# A nanobody at the surface of an SMI1/KNR4 family protein

The starting design is a nanobody (VHH) that meets its target, an SMI1/KNR4 family protein from Euryarchaeota, with all three CDR loops and part of its framework. All structures and binding effects described here are computed, not measured.

Target sequence: MRRNPGNAIANARLELQDVIEEILRKHRIDPGDHNYDMRLRMPTYLDPFTGRIDSYESAGQNGDPILFVKKMGGKFIRMGQYYEMNGDHTSDPVIAMDAGSSYWVPVRIDRAVGDIFCYYNENGRRVMYPDKIEEFMSIQRMFAQKIREQGWLDSGIKLKRK

Starting nanobody: QVQLVESGGGVVQPGRSLRLSCAASGSISSVFLMGWYRQAPGKQRELVASINVYNGRTNYADSVKGRFTISRDNSKNTMYLQMNSLKPEDTAVYYCYAAKIIGPRAEDVKVKPYWGQGTQVTVSS

Folding the sequences together gives this model.
């Protein structure tokens, strides 16, 4: 069992990377940009005579999820689904990866039933936990499938704040 | 393009039932809402029922609540309206519609509605 990151991890594209990059591009965000903060909602109503859809203000406040994808420092990307309740954002899970190269690398998952930390630093090197990587892969695959099934790819719209 | 084909309209006596169908075809992956509107002679087109494609949430006009049920069969891309306890005031042309997002940003978001040809429902005593 190897604890160091292998070329296989660095050379494999995650299903979640594929779907998130496609969503980002549909919203005119280059996945390679150093920083971005994309927040999407799903449409819930249309008035076909005026063309109006429901406003930003209700998004997330009635238990409807908001999909977020935030990249910082050219490298650290976090994503999840949350809703807003009494000023709180509740998101479970939150998936974090290193997006500093063309192949995103597992980092951690924050969740209510216990966090997953995919690596630790030893002497300036990233040392991976193989069993945590395997668990990460299962969860990111399920999340990617959920994102596609919920319609985020085809029908997600940017959340506009007042 | 989205194409909608309606069926199931007809003439029935009050208190009877009808089931309308709407088959959707074409570029339907970004359709998020489907539903039925109706138009009685001399009146404006009004919402009857709608269903969100992704989460299944439904919305009904007050005049049909408890009598009409909207449902969808994802495997056939077909939407149904079960109309029970029909009344003369339900007489109208019933239009299937589907709504599709064509803009990715909130301030630039555009929705393109597609309409079926309409099917006549007549409830006569």

Numbering is sequential along each chain, without an antibody scheme. The binder's framework residues Y37, R45 and W115, along with P113, gather around target P48 and F49. In CDR3, A99, I101, V109 and V111 cover a nonpolar surface formed by target P43, L46, I53 and I157, while binder R105 lies near the similarly charged target R28. CDR1 and CDR2 reach target M42, P43 and the stretch from Q150 to S155, and binder R57 forms a salt bridge with target D64.

## Along CDR3

Step 1 is V109->P, at a valine resting against target I53 and I157. Predicted affinity rises, and this variant becomes the baseline, the best design so far and the one on which further mutations are made. The proline keeps only the I157 contact, so extra packing at this position does not explain the gain. Its ring restricts the backbone and may favor a loop shape that suits the target.

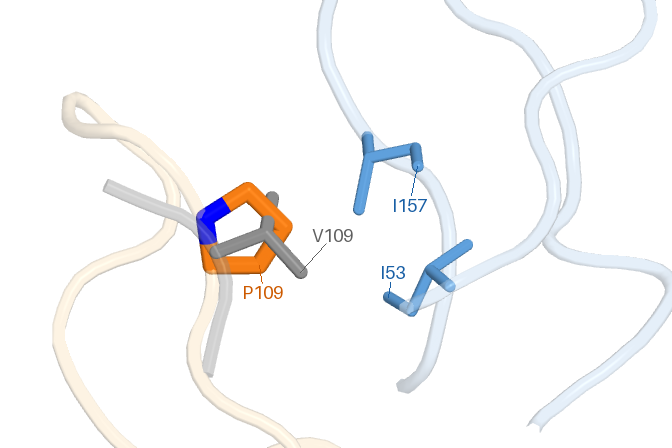
V109->P, with the old side chain in gray, the new one in orange, and target I53 and I157 in blue. Throughout, dashed lines are the polar contacts of just the one model drawn; the discussion ignores those that don't recur across predictions.

Step 2 combines P104->L + R105->A + E107->D. In the baseline, P104 grazes target R28 and E107 has no lasting partner. R105 lies against target H27, hydrogen-bonds to it through its own backbone, and also bonds to the backbone of target D154. Predicted affinity is essentially unchanged, and the baseline stays. L104 now meets H27, while A105 brushes R28 and D107 brushes target K160. The leucine may make up for some of what the arginine supplied.

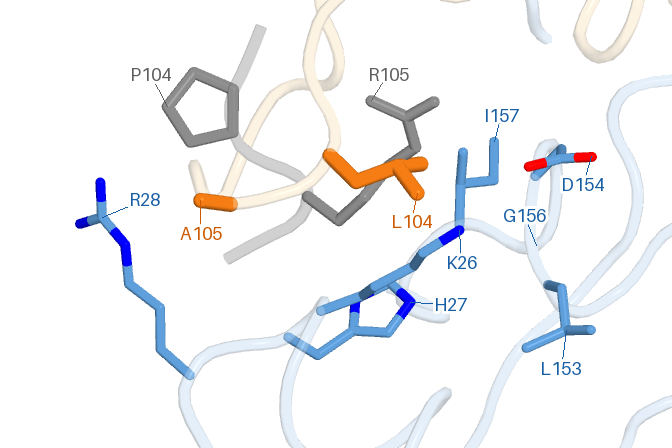
R105->A and P104->L near target H27, R28 and D154.

## CDR1 and CDR2 around target P43 and S155

Step 3, Y54->Q, changes a CDR2 tyrosine that lies against target M42, Q150, G151 and S155 and hydrogen-bonds to S155. Predicted affinity falls sharply, and the variant cannot be placed on the target with confidence. Glutamine can form hydrogen bonds but lacks a broad, flat ring, which suggests that the tyrosine's packing matters.

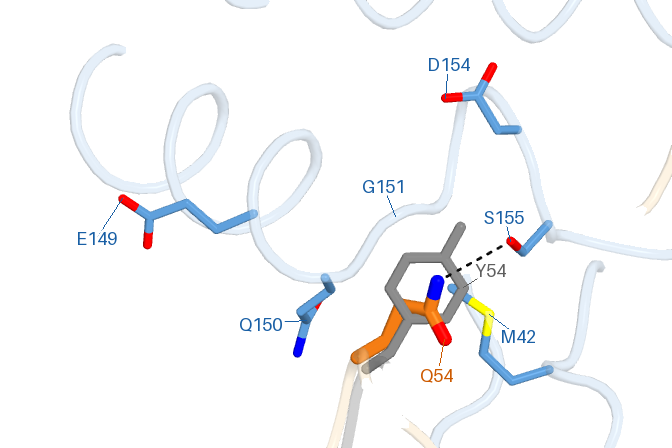
Y54->Q among target M42, Q150, G151 and S155.

In step 4, F32->D replaces a CDR1 ring that sits on target P43 and L46. The modelled interface deteriorates severely, leaving no dependable binding arrangement. A likely reason is that aspartate must shed water to enter this nonpolar patch and finds no positive partner there.

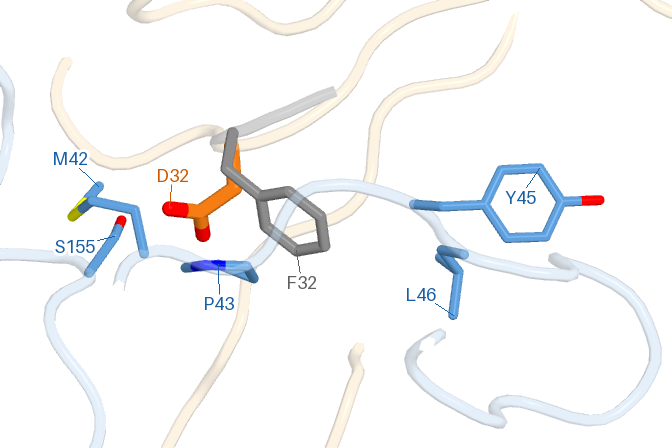
F32->D laid onto the baseline's pose, beside target P43 and L46.

Step 5 tries S30->L. The serine touches target D154, and its backbone hydrogen-bonds to target S155. Predicted affinity decreases greatly, and the nanobody's position becomes uncertain. Leucine could in principle keep a backbone bond, so its greasy bulk beside an acidic residue is the more plausible problem.

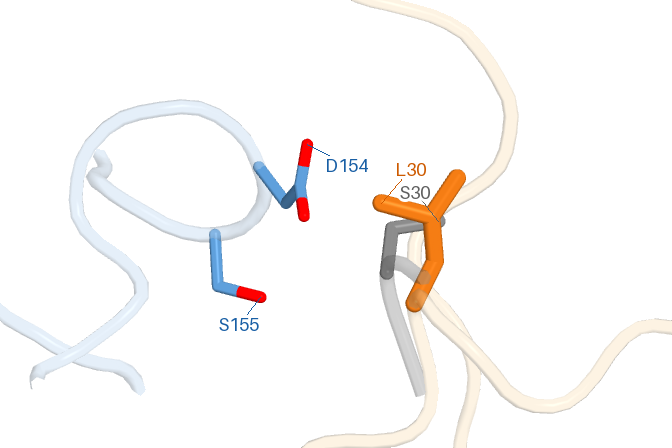
S30->L next to target D154 and S155.

Step 6 makes N55->H, where the asparagine only skims target D64. Predicted affinity falls, though less steeply than in the previous step. The histidine finds no consistent target partner. So faint a contact hardly explains the loss, and the asparagine may instead help shape CDR2.

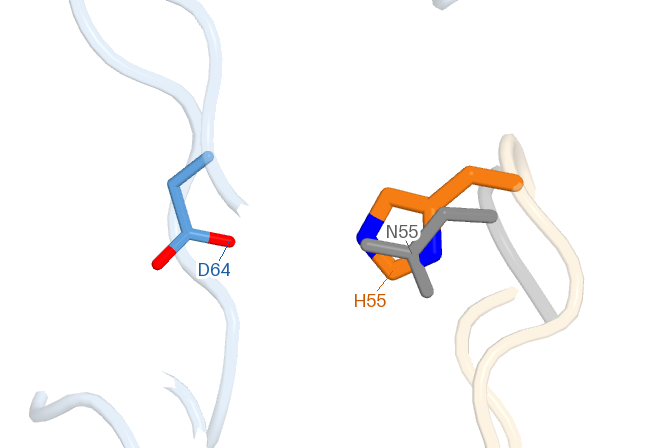
N55->H with target D64.

## Across the loops, from target H27 to L46

Step 7 joins S30->G + Y54->G + R105->D. All three original residues contact target D154 or S155, with Y54 also reaching M42, Q150 and G151, and R105 reaching H27. The result is a large decrease in predicted affinity, with no reliable placement. Glycines remove packing and loosen loops, and the new aspartate could repel D154, but these effects cannot be separated.

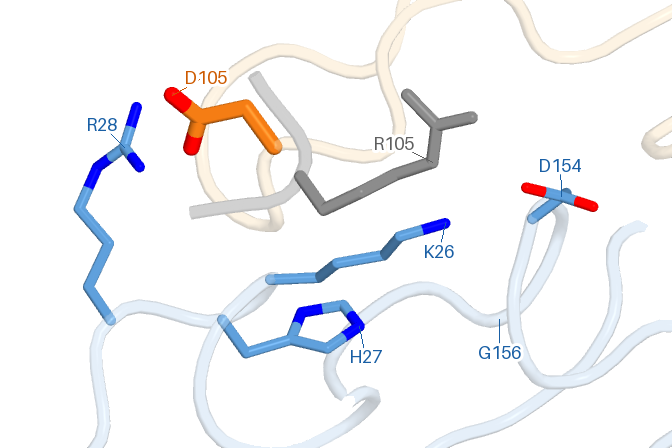
R105->D near target H27, R28 and D154.

Step 8 is S30->I + N52->S + R105->V. Binder N52 hydrogen-bonds to the backbone of target P43, while S30 meets target D154 and S155, and R105 meets H27 and D154. The modelled interface deteriorates badly, and its geometry is left unresolved. Isoleucine may crowd position 30, as suspected for leucine, and the shorter serine at 52 may not reach P43.

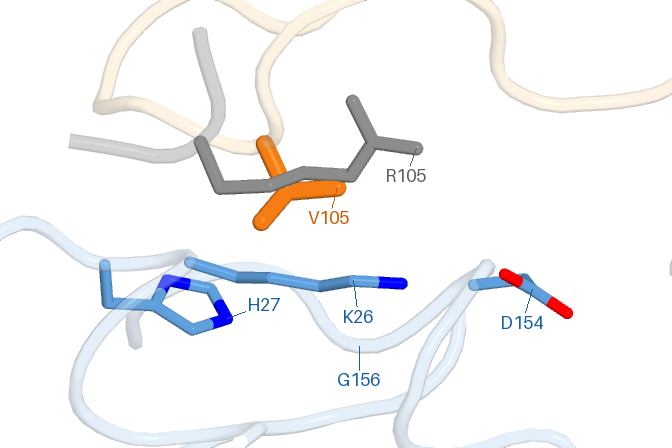
R105->V beside target K26, H27 and D154.

In step 9, S30->Y + I101->Q + R105->Q changes the same two neighbors of target D154, plus an isoleucine resting on target P43 and S155. Predicted affinity falls far below the baseline, and no trustworthy complex emerges. A bulky ring at 30 and a polar amide against P43 are both plausible causes.

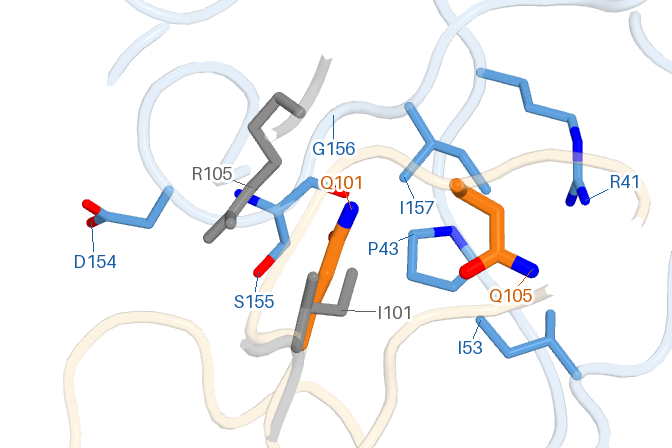
R105->Q and I101->Q laid onto the baseline's pose, with target P43, D154 and S155.

Step 10 makes P104->A alone, at the proline that lightly touches target R28. Predicted affinity decreases steeply, and the binder has no well-defined position. The contacts do not explain this. Loop shape may be involved, but proline is not indispensable, since leucine is tolerated here alongside the other mutations of step 2.

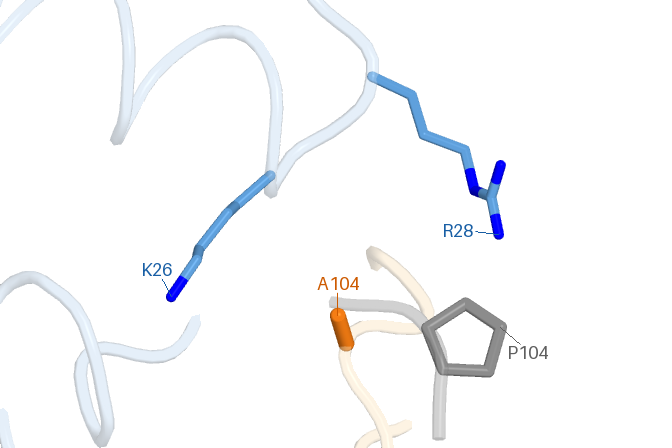
P104->A with target K26 and R28.

Step 11 brings L33->K + A99->L + P109->S. L33 covers target Y45 and L46, A99 also meets L46, and P109 rests on target I157. The modelled interface deteriorates greatly, to the point that new contacts cannot be assigned. Charge and added bulk may be hard to fit around L46, and serine gives up the proline's backbone restraint.

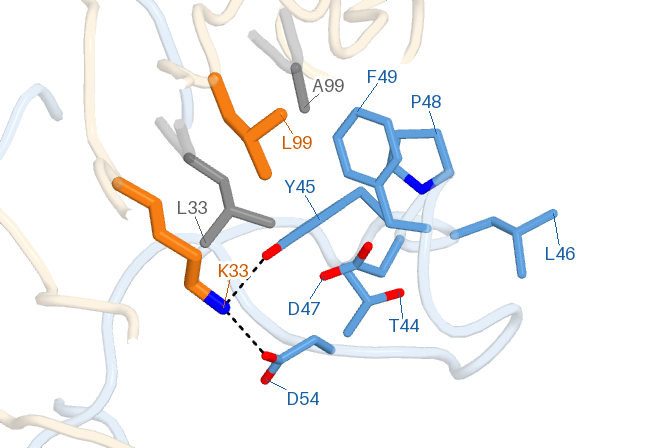
L33->K and A99->L around target Y45, L46 and P48.

Step 12, R105->K, exchanges one positive side chain for another at the position spanning target H27 and D154. Predicted affinity holds about level, so the baseline keeps its arginine. Lysine preserves the packing and backbone hydrogen bond with H27 but loses the bond to D154. As step 2 also suggests, that bond appears to contribute little.

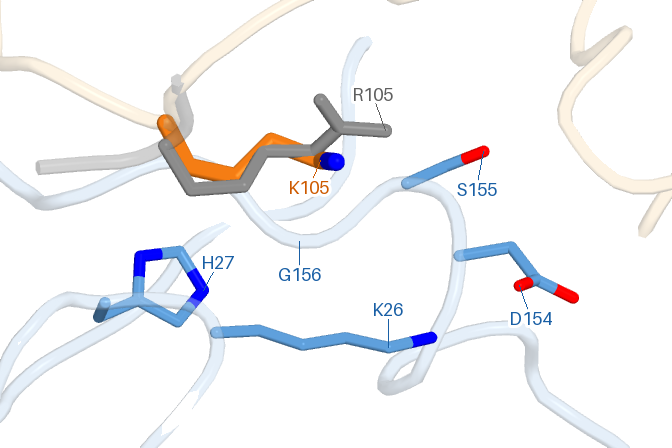
R105->K beside target H27 and D154.

Step 13 combines Y54->F + I101->H + V111->T. Y54 hydrogen-bonds to target S155, I101 contacts target P43 and S155, and V111 lies on target L46 and I53. Predicted affinity falls a long way, with no credible docking arrangement. Phenylalanine lacks the tyrosine's hydroxyl, and the other mutations bring polar atoms to largely nonpolar contacts; any of these could be responsible.

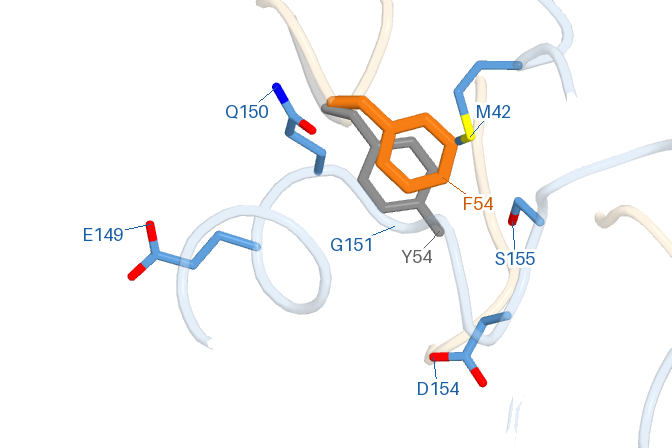
Y54->F laid onto the baseline's pose, near target M42, Q150 and S155.

Step 14 is F32->I + Y54->T + I101->L, at residues that together cover target M42, P43, L46, Q150, G151 and S155. The modelled interface deteriorates sharply, and the binder's placement is unclear. Replacing two rings with shorter, branched side chains probably leaves gaps, even though positions 32 and 101 stay hydrophobic.

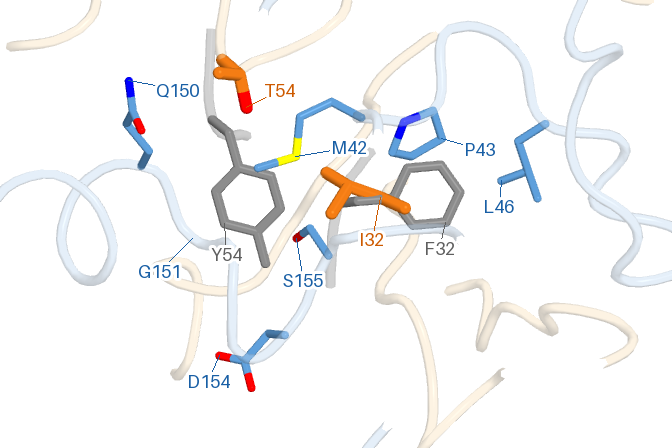
Y54->T and F32->I with target M42, P43, L46 and S155.

In step 15, the mutations are S29->K + L33->V + I101->W. S29 is in marginal contact with target D154, L33 lies on Y45 and L46, and I101 on P43 and S155. A large fall in predicted affinity follows, without a convincing model of the complex. Tryptophan may be too big for its site, or valine too short to replace the leucine.

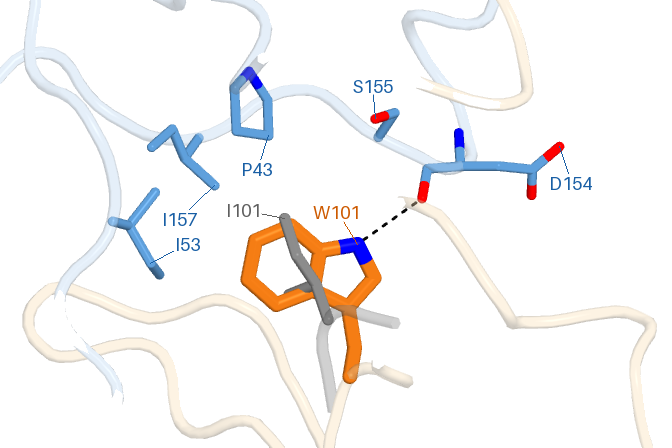
I101->W among target P43, I53, S155 and I157.

Step 16 makes F32->Y + L33->Q + R105->Y. F32 contacts target P43 and L46, L33 contacts Y45 and L46, and R105 spans H27 and D154. Predicted affinity increases greatly, and all three mutations join P109 in the new baseline.

Y32 keeps the old ring's contacts, extends to target M42 and S155, and hydrogen-bonds to the backbone of P43. Q33 still lies on Y45 and L46 while bonding to the L46 backbone. Y105 rests against H27 and target R28 and hydrogen-bonds to the latter. Elsewhere, binder I101 reaches L46, E107 forms a salt bridge with target K158, and V111 pairs backbone to backbone with target G51. Binder Y54 gives up M42 and S155. Adding hydrogen bonds while preserving packing is a likely source of the gain, though no single mutation can take the credit.

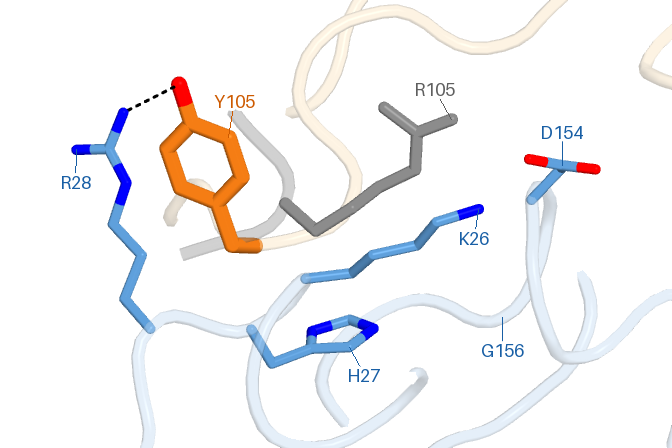
R105->Y near target H27, R28 and D154.

Step 17 applies Y32->F + Q33->V + Y105->P, at the residues that hydrogen-bond to target P43, L46 and R28, respectively. The modelled interface deteriorates substantially, and the baseline is retained. Those bonds disappear: F32 lies on target P43, Y45 and L46, V33 scarcely reaches L46, and P105 meets only H27. Binder Y54 recovers its former contacts, but the recent gains at I101, E107 and V111 are lost. This supports the idea that nonpolar contact alone falls short across these three positions.

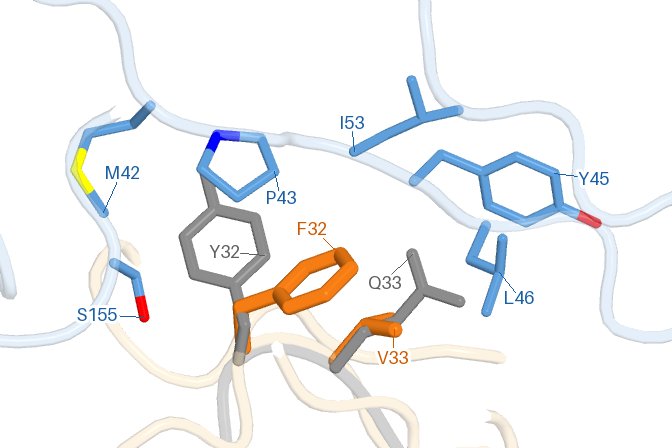
Y32->F and Q33->V beside target P43, Y45 and L46.

Step 18 is S29->V + Y54->N + P109->I. In this baseline, S29 grazes target D154, Y54 lies on Q150 and G151, and P109 touches both I53 and I157. Predicted affinity decreases markedly. V29 has no stable partner, N54 only brushes target E149, Q150 and G151, and I109 keeps just I53. Binder Y105 trades target H27 for K26, while A106 meets H27 and forms a backbone bond with K26. Binder S30 loses its packing on D154, and I101 on target P43. Such scattered changes suggest that the loops resettle, perhaps for want of the tyrosine's ring or the proline's stiffness.

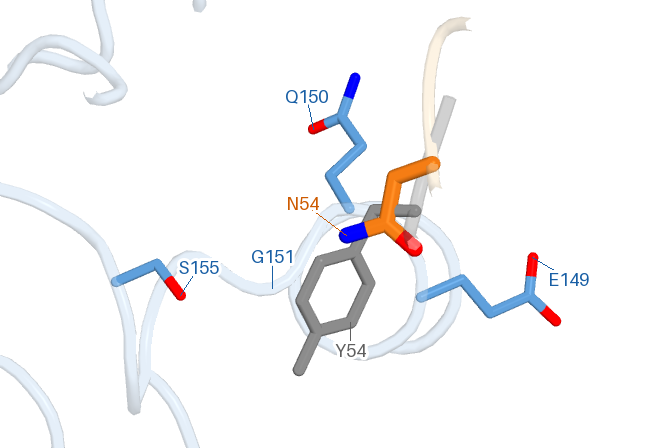
Y54->N with target E149, Q150 and G151.

## The whole interface

The best design is that of step 16, which differs from the start by F32->Y + L33->Q + R105->Y + V109->P. Its predicted affinity is far higher than the starting design's, and its interface is modelled with confidence.

Final nanobody: QVQLVESGGGVVQPGRSLRLSCAASGSISSVYQMGWYRQAPGKQRELVASINVYNGRTNYADSVKGRFTISRDNSKNTMYLQMNSLKPEDTAVYYCYAAKIIGPYAEDPKVKPYWGQGTQVTVSS

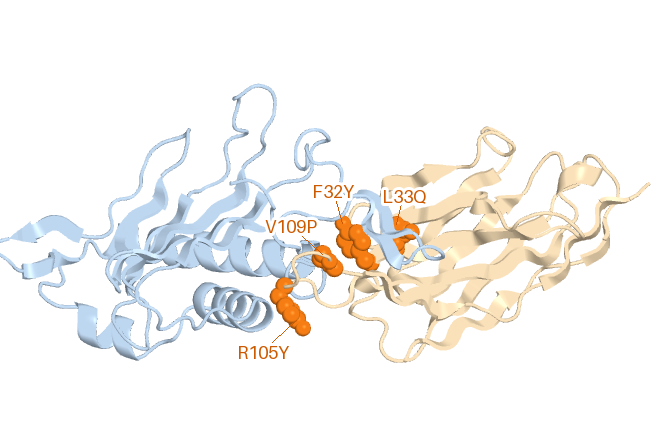
The final complex, with the target in pale blue, the binder in pale orange, and side chains that differ from the start as orange spheres.

The predictions favor a binder that covers the target's nonpolar surface and also hydrogen-bonds to the backbone running through it. Tyrosine at binder position 32 and glutamine at 33 do both around target P43 and L46. Nonpolar A99, I101 and V111 complete the cover, with proline preferred over valine at 109. The framework contacts with target P48 and F49 and the salt bridge from binder R57 to target D64 persist, although no step tests them.

Around this core, the predictions favor keeping binder S30, Y54, N55 and P104, with E107 available to target K158. Position 105 accepts arginine or lysine, and carries tyrosine against target H27 and R28 in the best combination. They disfavor bulk at 30, negative charge at 32 and smaller side chains at 54. Charge at 33 and replacements for I101 also look unfavorable, though that evidence comes only from combined mutations.